The target is a carboxymuconolactone decarboxylase family protein from Burkholderiaceae, possibly a single domain of it.

Target sequence (residues carry no prefix): MRPRLAPRDRSLVTVSALVANGQVGQIPYHLNRAMDNGLTRDDASEVLTQLAFYAGWPNVFSAMPAFKDVFAKRS

Starting antibody Fv (heavy chain H: and light chain L:, each numbered sequentially): VH: QVQLVQSGAEVKKPGSSVKVSCKASGGTNKHFAFGWVRQAPGQGLEWVGSVFDIPGTANYARKFQGRVTITADKSSNIAYMELTSLRFEDTAVYYCARGDLKSVWFLIALFFSGMDVWGQGTTVTVSS VL: QSALTQPPSASGSPGQSVTISCTGTYNENIILEFVSWYQQHAGKVPKLMIFEVNKRPSGVPDRFSGSKSGNTASLTVSGLQAEDEADYYCSSLGSKDFYMVFGGGTKLTVL

This is the structural model for those sequences.
Amino acid sequence: MRPRLAPRDRSLVTVSALVANGQVGQIPYHLNRAMDNGLTRDDASEVLTQLAFYAGWPNVFSAMPAFKDVFAKRS
Amino acid sequence: QVQLVQSGAEVKKPGSSVKVSCKASGGTNKHFAFGWVRQAPGQGLEWVGSVFDIPGTANYARKFQGRVTITADKSSNIAYMELTSLRFEDTAVYYCARGDLKSVWFLIALFFSGMDVWGQGTTVTVSS
Amino acid sequence: QSALTQPPSASGSPGQSVTISCTGTYNENIILEFVSWYQQHAGKVPKLMIFEVNKRPSGVPDRFSGSKSGNTASLTVSGLQAEDEADYYCSSLGSKDFYMVFGGGTKLTVL
Repeated sequence: MRPRLAPRDRSLVTVSALVANGQVGQIPYHLNRAMDNGLTRDDASEVLTQLAFYAGWPNVFSAMPAFKDVFAKRS
Repeated sequence: QVQLVQSGAEVKKPGSSVKVSCKASGGTNKHFAFGWVRQAPGQGLEWVGSVFDIPGTANYARKFQGRVTITADKSSNIAYMELTSLRFEDTAVYYCARGDLKSVWFLIALFFSGMDVWGQGTTVTVSS
Repeated sequence: QSALTQPPSASGSPGQSVTISCTGTYNENIILEFVSWYQQHAGKVPKLMIFEVNKRPSGVPDRFSGSKSGNTASLTVSGLQAEDEADYYCSSLGSKDFYMVFGGGTKLTVL
């Protein structure tokens, strides 16, 4: 049996899907969960940059305010 | 504080190519993005393109698509802009720039935090 | 033709306030939340004065301020001084295609 996805990786997949679908309202909860489980601020910034290449610029732009807010509150 | 030092002025013939370098020293994070902006004599600023540290991705202004290649060597902290099939209207000062502000948008800071660090510019003259 | 429109010139007397506009072309989906402003003296490299609409980098005096309303971003220079005479460029992002754009520039003259 293969190991299950770590909580960090599960949250990262969820955040990525929310960004790609433009579901901005759920991003703060799942991004906080990912970061509580070890996703760094640098990791999250790289995720947005990667998604701009694959999921498109408009959805990443829509997600950026939510990421910025989560980062500021966790400083 | 980061400093950007560009390669020297170039005089080129139409149809040839130019490759301008931009070396960053004193960097502020382990990731980087570089923007390239040009300014023709008496004209305004014009974005040429940018390169990001994921996996060497670059994005170019539409008018330069197919003629420009922007790359970066992370190990040496040098970015390059190569422009091919040079025309007289490519005569300009070419700047490299990057964001060096404390911003949560490290890899895309060029677009969100602006470009607060500029190279000295490289004059490229295209003449017969 | 730029997707960001600036007046080609602006002027004011020392001590006055001058506002320079930067208007997005209606059909380009320009992201004014990320407007930056650059100052360029003749023969010099551009200097970032404002980013994210209204934020100042360290070392930029608070008489430089930015705002936006609707489809227009604005740079206001208060307490105008002779050294403020320069070209000013706005820049921002296109939301549909990943690209950066500069306005055409405004030559600010101090009378």

The structures and all shifts in binding, up or down, come from computation and have not been checked by experiment.

## Candidate 1

With H:H31F, H:L107F, L:K55L and L:L93F, the modelled interaction stays about as strong as in the starting design, which remains the reference. H:Phe107 settles against Ser45 and Glu46, L:Phe93 reaches Phe61, and L:Leu55 removes a positive charge near Lys68. However, H:Phe31 cannot keep the histidine's hydrogen bond to Glu46, so gains and losses may cancel.

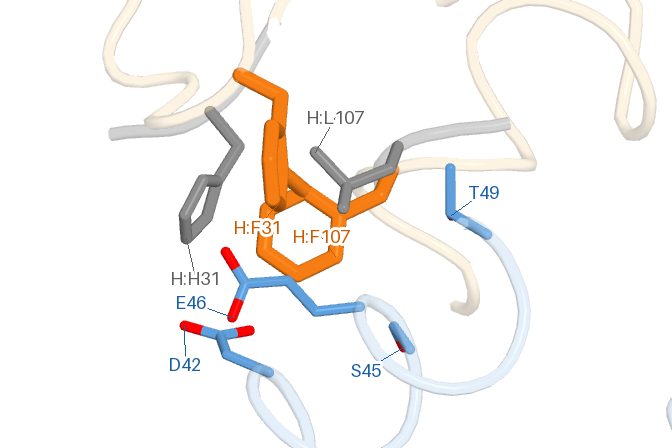
H:L107F and H:H31F beside Asp42, Ser45, Glu46 and Thr49, with old side chains gray, new ones orange and target residues blue. Only one of the repeated predictions is pictured each time, with dashes for its possible hydrogen bonds; the text follows the consensus of the predictions, so the two can differ.

## Candidate 2

H:H31E, H:W105I, L:I31F and L:E52D make no clear difference to the modelled interaction. H:Glu31 loses touch with the like-charged Glu46, H:Ile105 gives up Phe67, and the shorter L:Asp52 drops the salt bridge to Lys68. L:Phe31 may compensate by extending from Phe61 to Trp57 and Pro58.

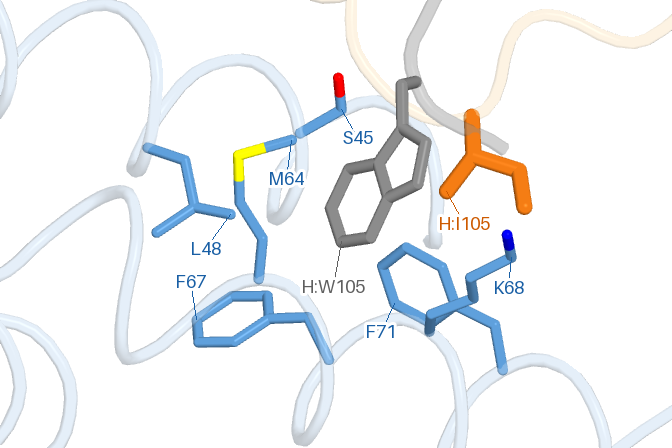
H:W105I with Leu48, Met64, Phe67, Lys68 and Phe71.

## Candidate 3

H:H31K, H:V104P, H:L107V and H:F111L also leave the modelled interaction level. H:Lys31 forms a salt bridge with Glu46, replacing the histidine's hydrogen bond. The other positions, all in CDR-H3, have at most glancing contact before or after.

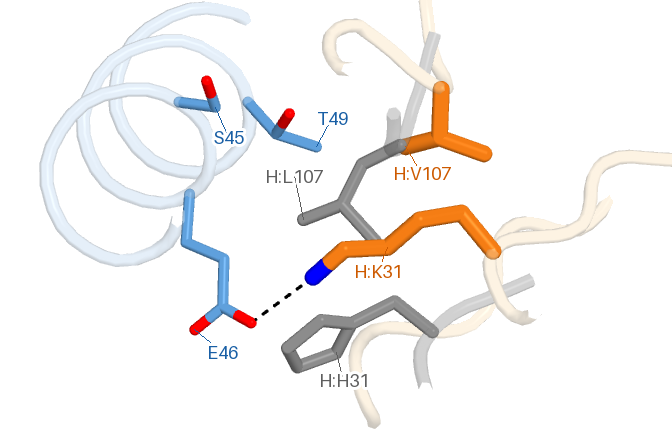
H:H31K and H:L107V near Ser45, Glu46 and Thr49.

## Candidate 4

Combining H:I54R, H:P55K, H:T57W and L:G94L weakens the modelled interaction. In the reference, H:Ile54 rests on Glu46 and Thr49, and H:Thr57 on Phe53. The candidate cannot be placed reliably, so its contacts offer no explanation, though crowding in CDR-H2 is plausible.

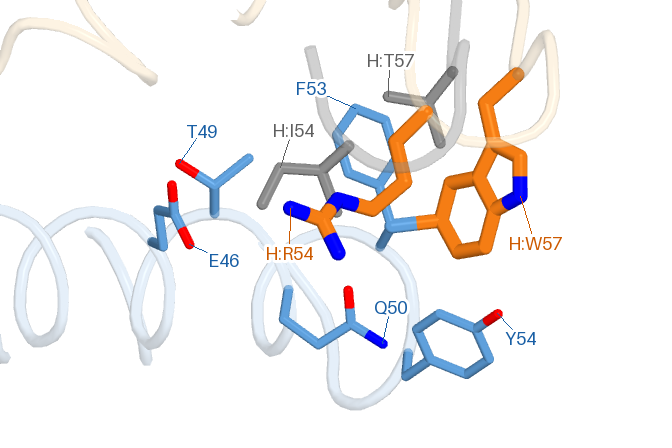
H:I54R and H:T57W with Glu46, Thr49, Gln50, Phe53 and Tyr54.

## Candidate 5

H:T57K and H:F106L strengthen the modelled interaction, making this the new reference. H:Lys57 spans Phe53 and Tyr54, where threonine reached only Phe53; lysine's long hydrocarbon stem suits aromatic surfaces. H:Leu106 makes a backbone hydrogen bond to Ser45, which the phenylalanine only brushed. H:Pro55 also gains Phe53, while H:Ile54 leaves Thr49. Either change could be responsible.

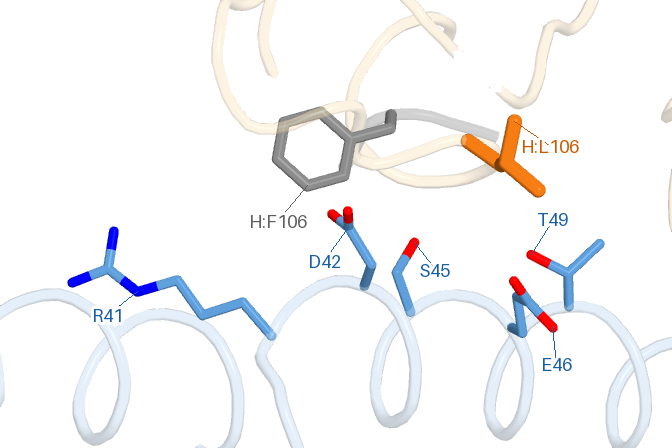
H:F106L beside Arg41, Asp42, Ser45, Glu46 and Thr49.

## Candidate 6

After H:P55T, H:L106Y and L:F98Y, the modelled interaction gets weaker. H:Tyr106 touches Asp42 and hydrogen-bonds to Glu46, but the backbone bond to Ser45 goes. L:Tyr98 loses the phenylalanine's contact with Trp57, while H:Thr55 keeps Phe53. The new polar contact apparently does not repay the losses.

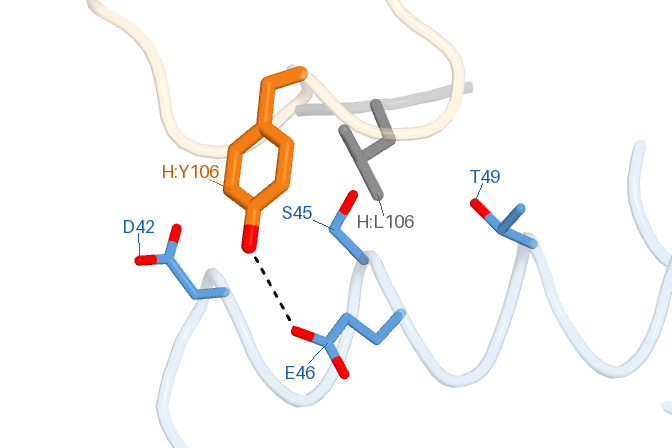
H:L106Y near Asp42, Ser45, Glu46 and Thr49.

## Candidate 7

H:A109F, L:S95F and L:F98G give a stronger modelled interaction and are carried forward. H:Phe109 reaches Met64, where alanine had no steady contact, and L:Phe95 lies against Pro58 and Phe61, where serine only grazed Pro58. Covering this hydrophobic patch probably outweighs the packing on Trp57 that L:Gly98 gives up.

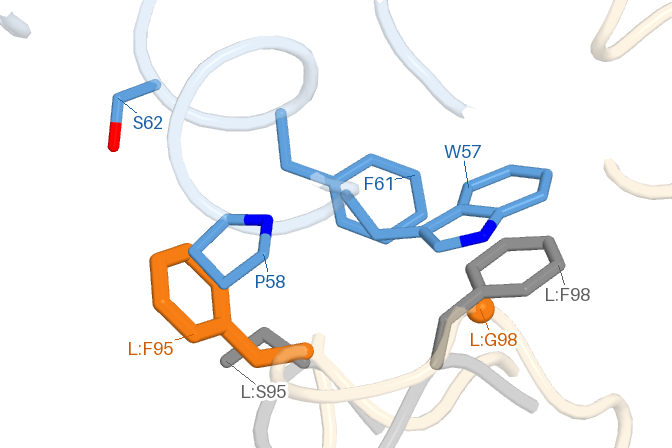
L:S95F and L:F98G with Trp57, Pro58, Phe61 and Ser62.

## Candidate 8

With H:H31K, H:L107A, H:F112A and L:F34Y, the modelled interaction gets stronger, and the reference moves here. H:Lys31 pairs with Asp42, whereas histidine leaned on Glu46. The backbone bond to Ser45 passes from H:Leu107 to H:Trp105, which also gains Leu48, and H:Asn59 meets Phe53.

H:Ala112 loses Trp57, L:Tyr34 loosens on Met64, and both the attractive and repulsive charge contacts at Lys68 vanish. Since H:H31K was also in the neutral candidate 3, a resettling of CDR-H3 may matter as much as the salt bridge.

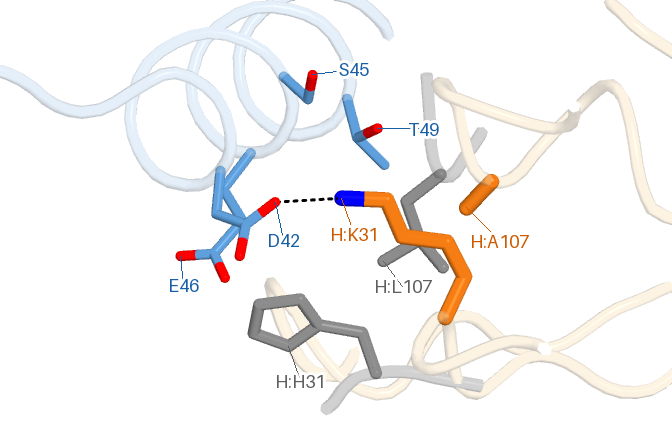
H:H31K and H:L107A beside Asp42, Ser45, Glu46 and Thr49.

## Candidate 9

H:F52Y, L:G94L and L:K96S yield a stronger modelled interaction and join the reference. H:Tyr52 sits against Thr49, Phe53 and Trp57 just as phenylalanine did, and both light-chain positions stay at the fringe. The contacts do not explain the gain.

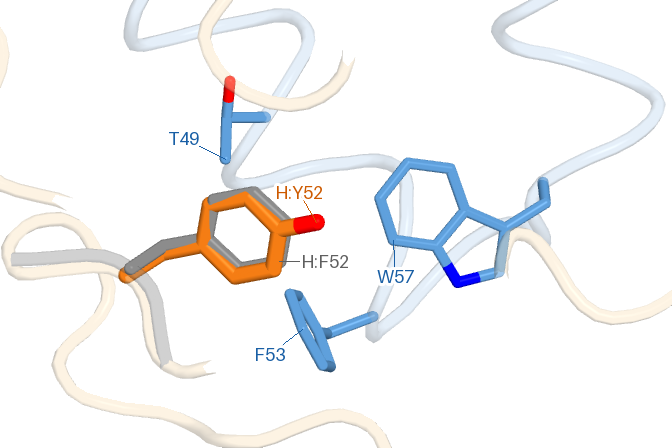
H:F52Y with Thr49, Phe53 and Trp57.

## Candidate 10

H:W105L, H:G114Y, L:D97N and L:Y99H make the modelled interaction stronger, and all are kept. H:Leu105 only skims Arg41, surrendering the tryptophan's bond to Ser45 and its broad contact with Leu48, Met64, Phe67, Lys68 and Phe71. H:Leu106 takes over the Ser45 bond and meets Lys68, L:Asn97 gains a backbone hydrogen bond to Trp57, and H:Pro55 reaches Tyr54.

H:Asn59 leaves Phe53 and Trp57, and H:Ile108 leaves Trp57. H:Tyr114 and L:His99 make no steady contact. The benefit may come from the rearranged loops, but no change is isolated.

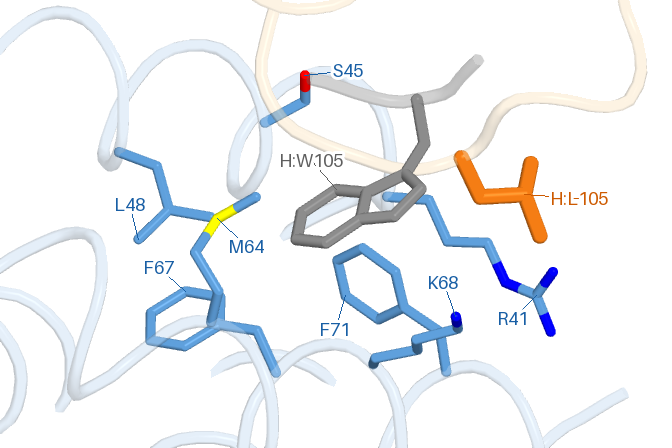
H:W105L with Arg41, Ser45, Leu48, Met64, Phe67, Lys68 and Phe71.

## Candidate 11

Under H:P55T, H:L106I and L:Y34L, the modelled interaction weakens. H:Ile106 trades Met64 for Phe71 and loses the Ser45 bond, perhaps because branching near the backbone alters the loop. L:Leu34 falls back from Phe61 and Met64, and H:Thr55 shifts from Tyr54 to Thr49, Gln50 and Phe53. Also lost are H:Ile108's bond to Ser45, H:Ala107's contact with Leu48 and H:Lys31's salt bridge.

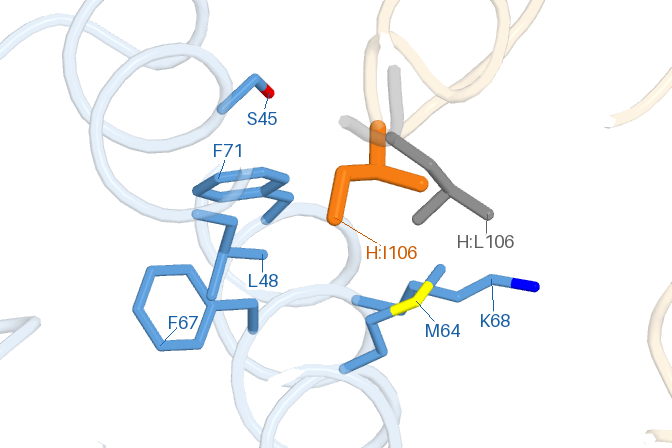
H:L106I near Ser45, Leu48, Met64, Lys68 and Phe71.

## Candidate 12

H:I108D with L:S96M gives a weaker modelled interaction. H:Ile108 nestles against Glu46 and Thr49 and makes backbone hydrogen bonds to Ser45 and Thr49; aspartate retains none of this. Repulsion from Glu46 and the cost of burying a charge are likely reasons. L:Met96 gains Pro58 and H:Lys31 switches to Glu46, without making up the loss.

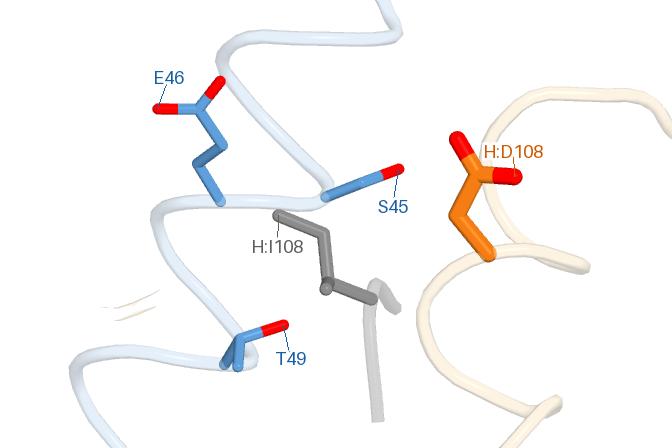
H:I108D beside Ser45, Glu46 and Thr49.

## Candidate 13

H:Y52V, H:I108N, L:Y34F and L:N97M leave the modelled interaction far weaker. No dependable pose emerges, so any cause is inferred. The changes remove the ring lying on Thr49 and Phe53, put a polar group in place of H:Ile108, and replace the residue bonded to Trp57.

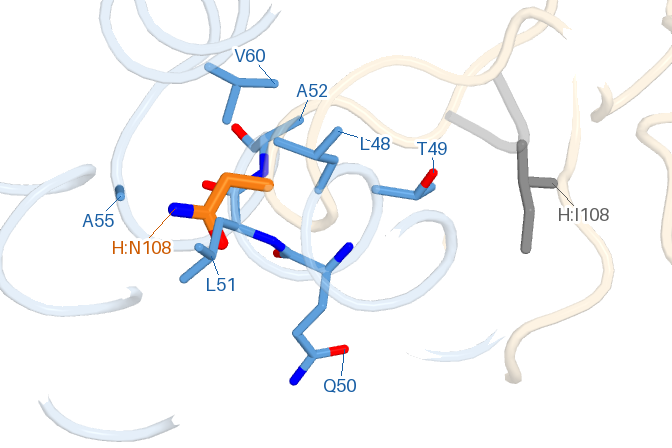
H:I108N laid onto the reference pose, near Leu48, Thr49, Gln50, Leu51 and Ala52.

## Candidate 14

With H:I54P, H:L106S, H:I108E and L:S96T, the modelled interaction gets much weaker, and the pose is again uncertain. H:Ile54 had touched Glu46, while H:Leu106 and H:Ile108 had held the Ser45 region. Making both CDR-H3 residues polar plausibly undermines that hold, though the other changes may contribute.

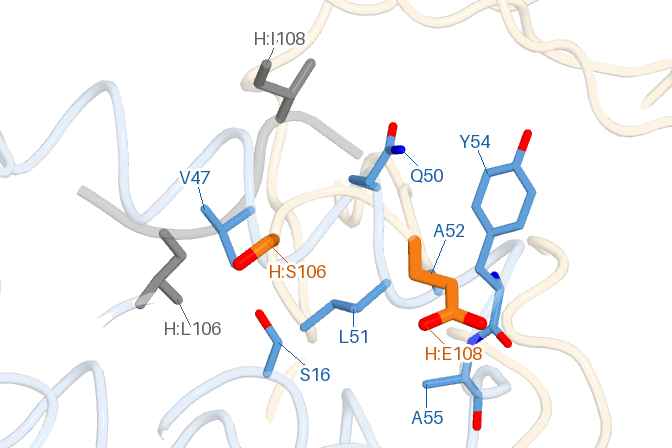
H:L106S and H:I108E laid onto the reference pose, with Val47, Gln50, Leu51, Ala52 and Tyr54.

## Candidate 15

H:K31A and H:L105F leave the modelled interaction essentially unchanged, so the reference stands. H:Ala31 forfeits the Asp42 salt bridge, and H:Phe105 grazes Ser45 instead of Arg41. This suggests the bridge contributes little.

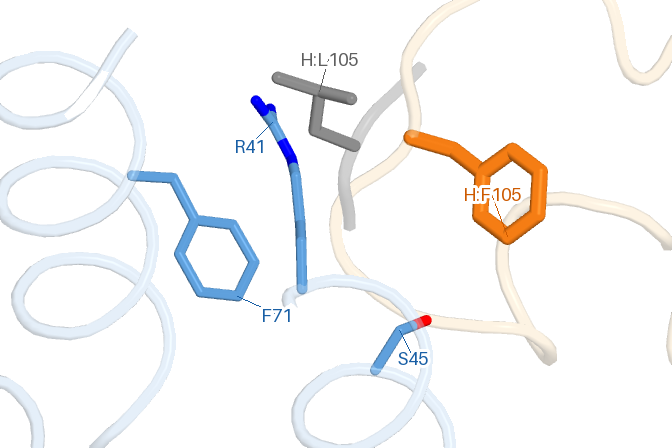
H:L105F with Arg41, Ser45 and Phe71.

## What the target wants

The best design is candidate 10, which accumulates the changes of candidates 5, 7, 8, 9 and 10. Its interface is confidently modelled, and its predicted interaction is far stronger than the starting design's.

Final sequence: VH: QVQLVQSGAEVKKPGSSVKVSCKASGGTNKKFAFGWVRQAPGQGLEWVGSVYDIPGKANYARKFQGRVTITADKSSNIAYMELTSLRFEDTAVYYCARGDLKSVLLAIFLFASYMDVWGQGTTVTVSS VL: QSALTQPPSASGSPGQSVTISCTGTYNENIILEYVSWYQQHAGKVPKLMIFEVNKRPSGVPDRFSGSKSGNTASLTVSGLQAEDEADYYCSSLLFSNGHMVFGGGTKLTVL

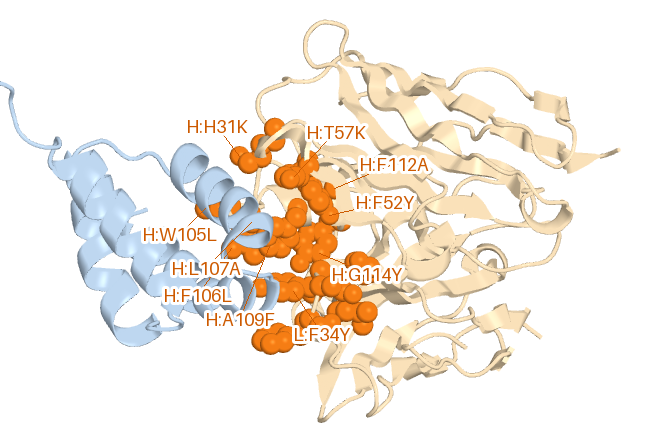
The whole final complex, target pale blue and binder pale orange, with side chains that differ from the start as orange spheres.

The predictions favor hydrophobic cover of the target's helical face, secured by backbone hydrogen bonds. Since changes always came in groups, single-position preferences are inferences.

In CDR-H3, H:Leu106 and H:Ile108 supply nonpolar side chains and backbone bonds around Ser45 and Thr49, while H:Phe109 spans Thr49, Trp57, Val60, Phe61 and Met64. In CDR-H2, the ring of H:Tyr52, together with H:Pro55 and the long H:Lys57, covers Phe53 and Tyr54. On the light chain, aromatic L:Tyr34 and L:Phe95 join aliphatic L:Ile31 and L:Leu93 around Phe61, and L:Asn97 bonds to Trp57.

Salt bridges to Asp42 or Lys68 look optional, as does a large ring at H:105. The predictions argue against acidic or polar residues at H:108, further replacement of H:Leu106, and loading CDR-H2 with several bulky residues at once.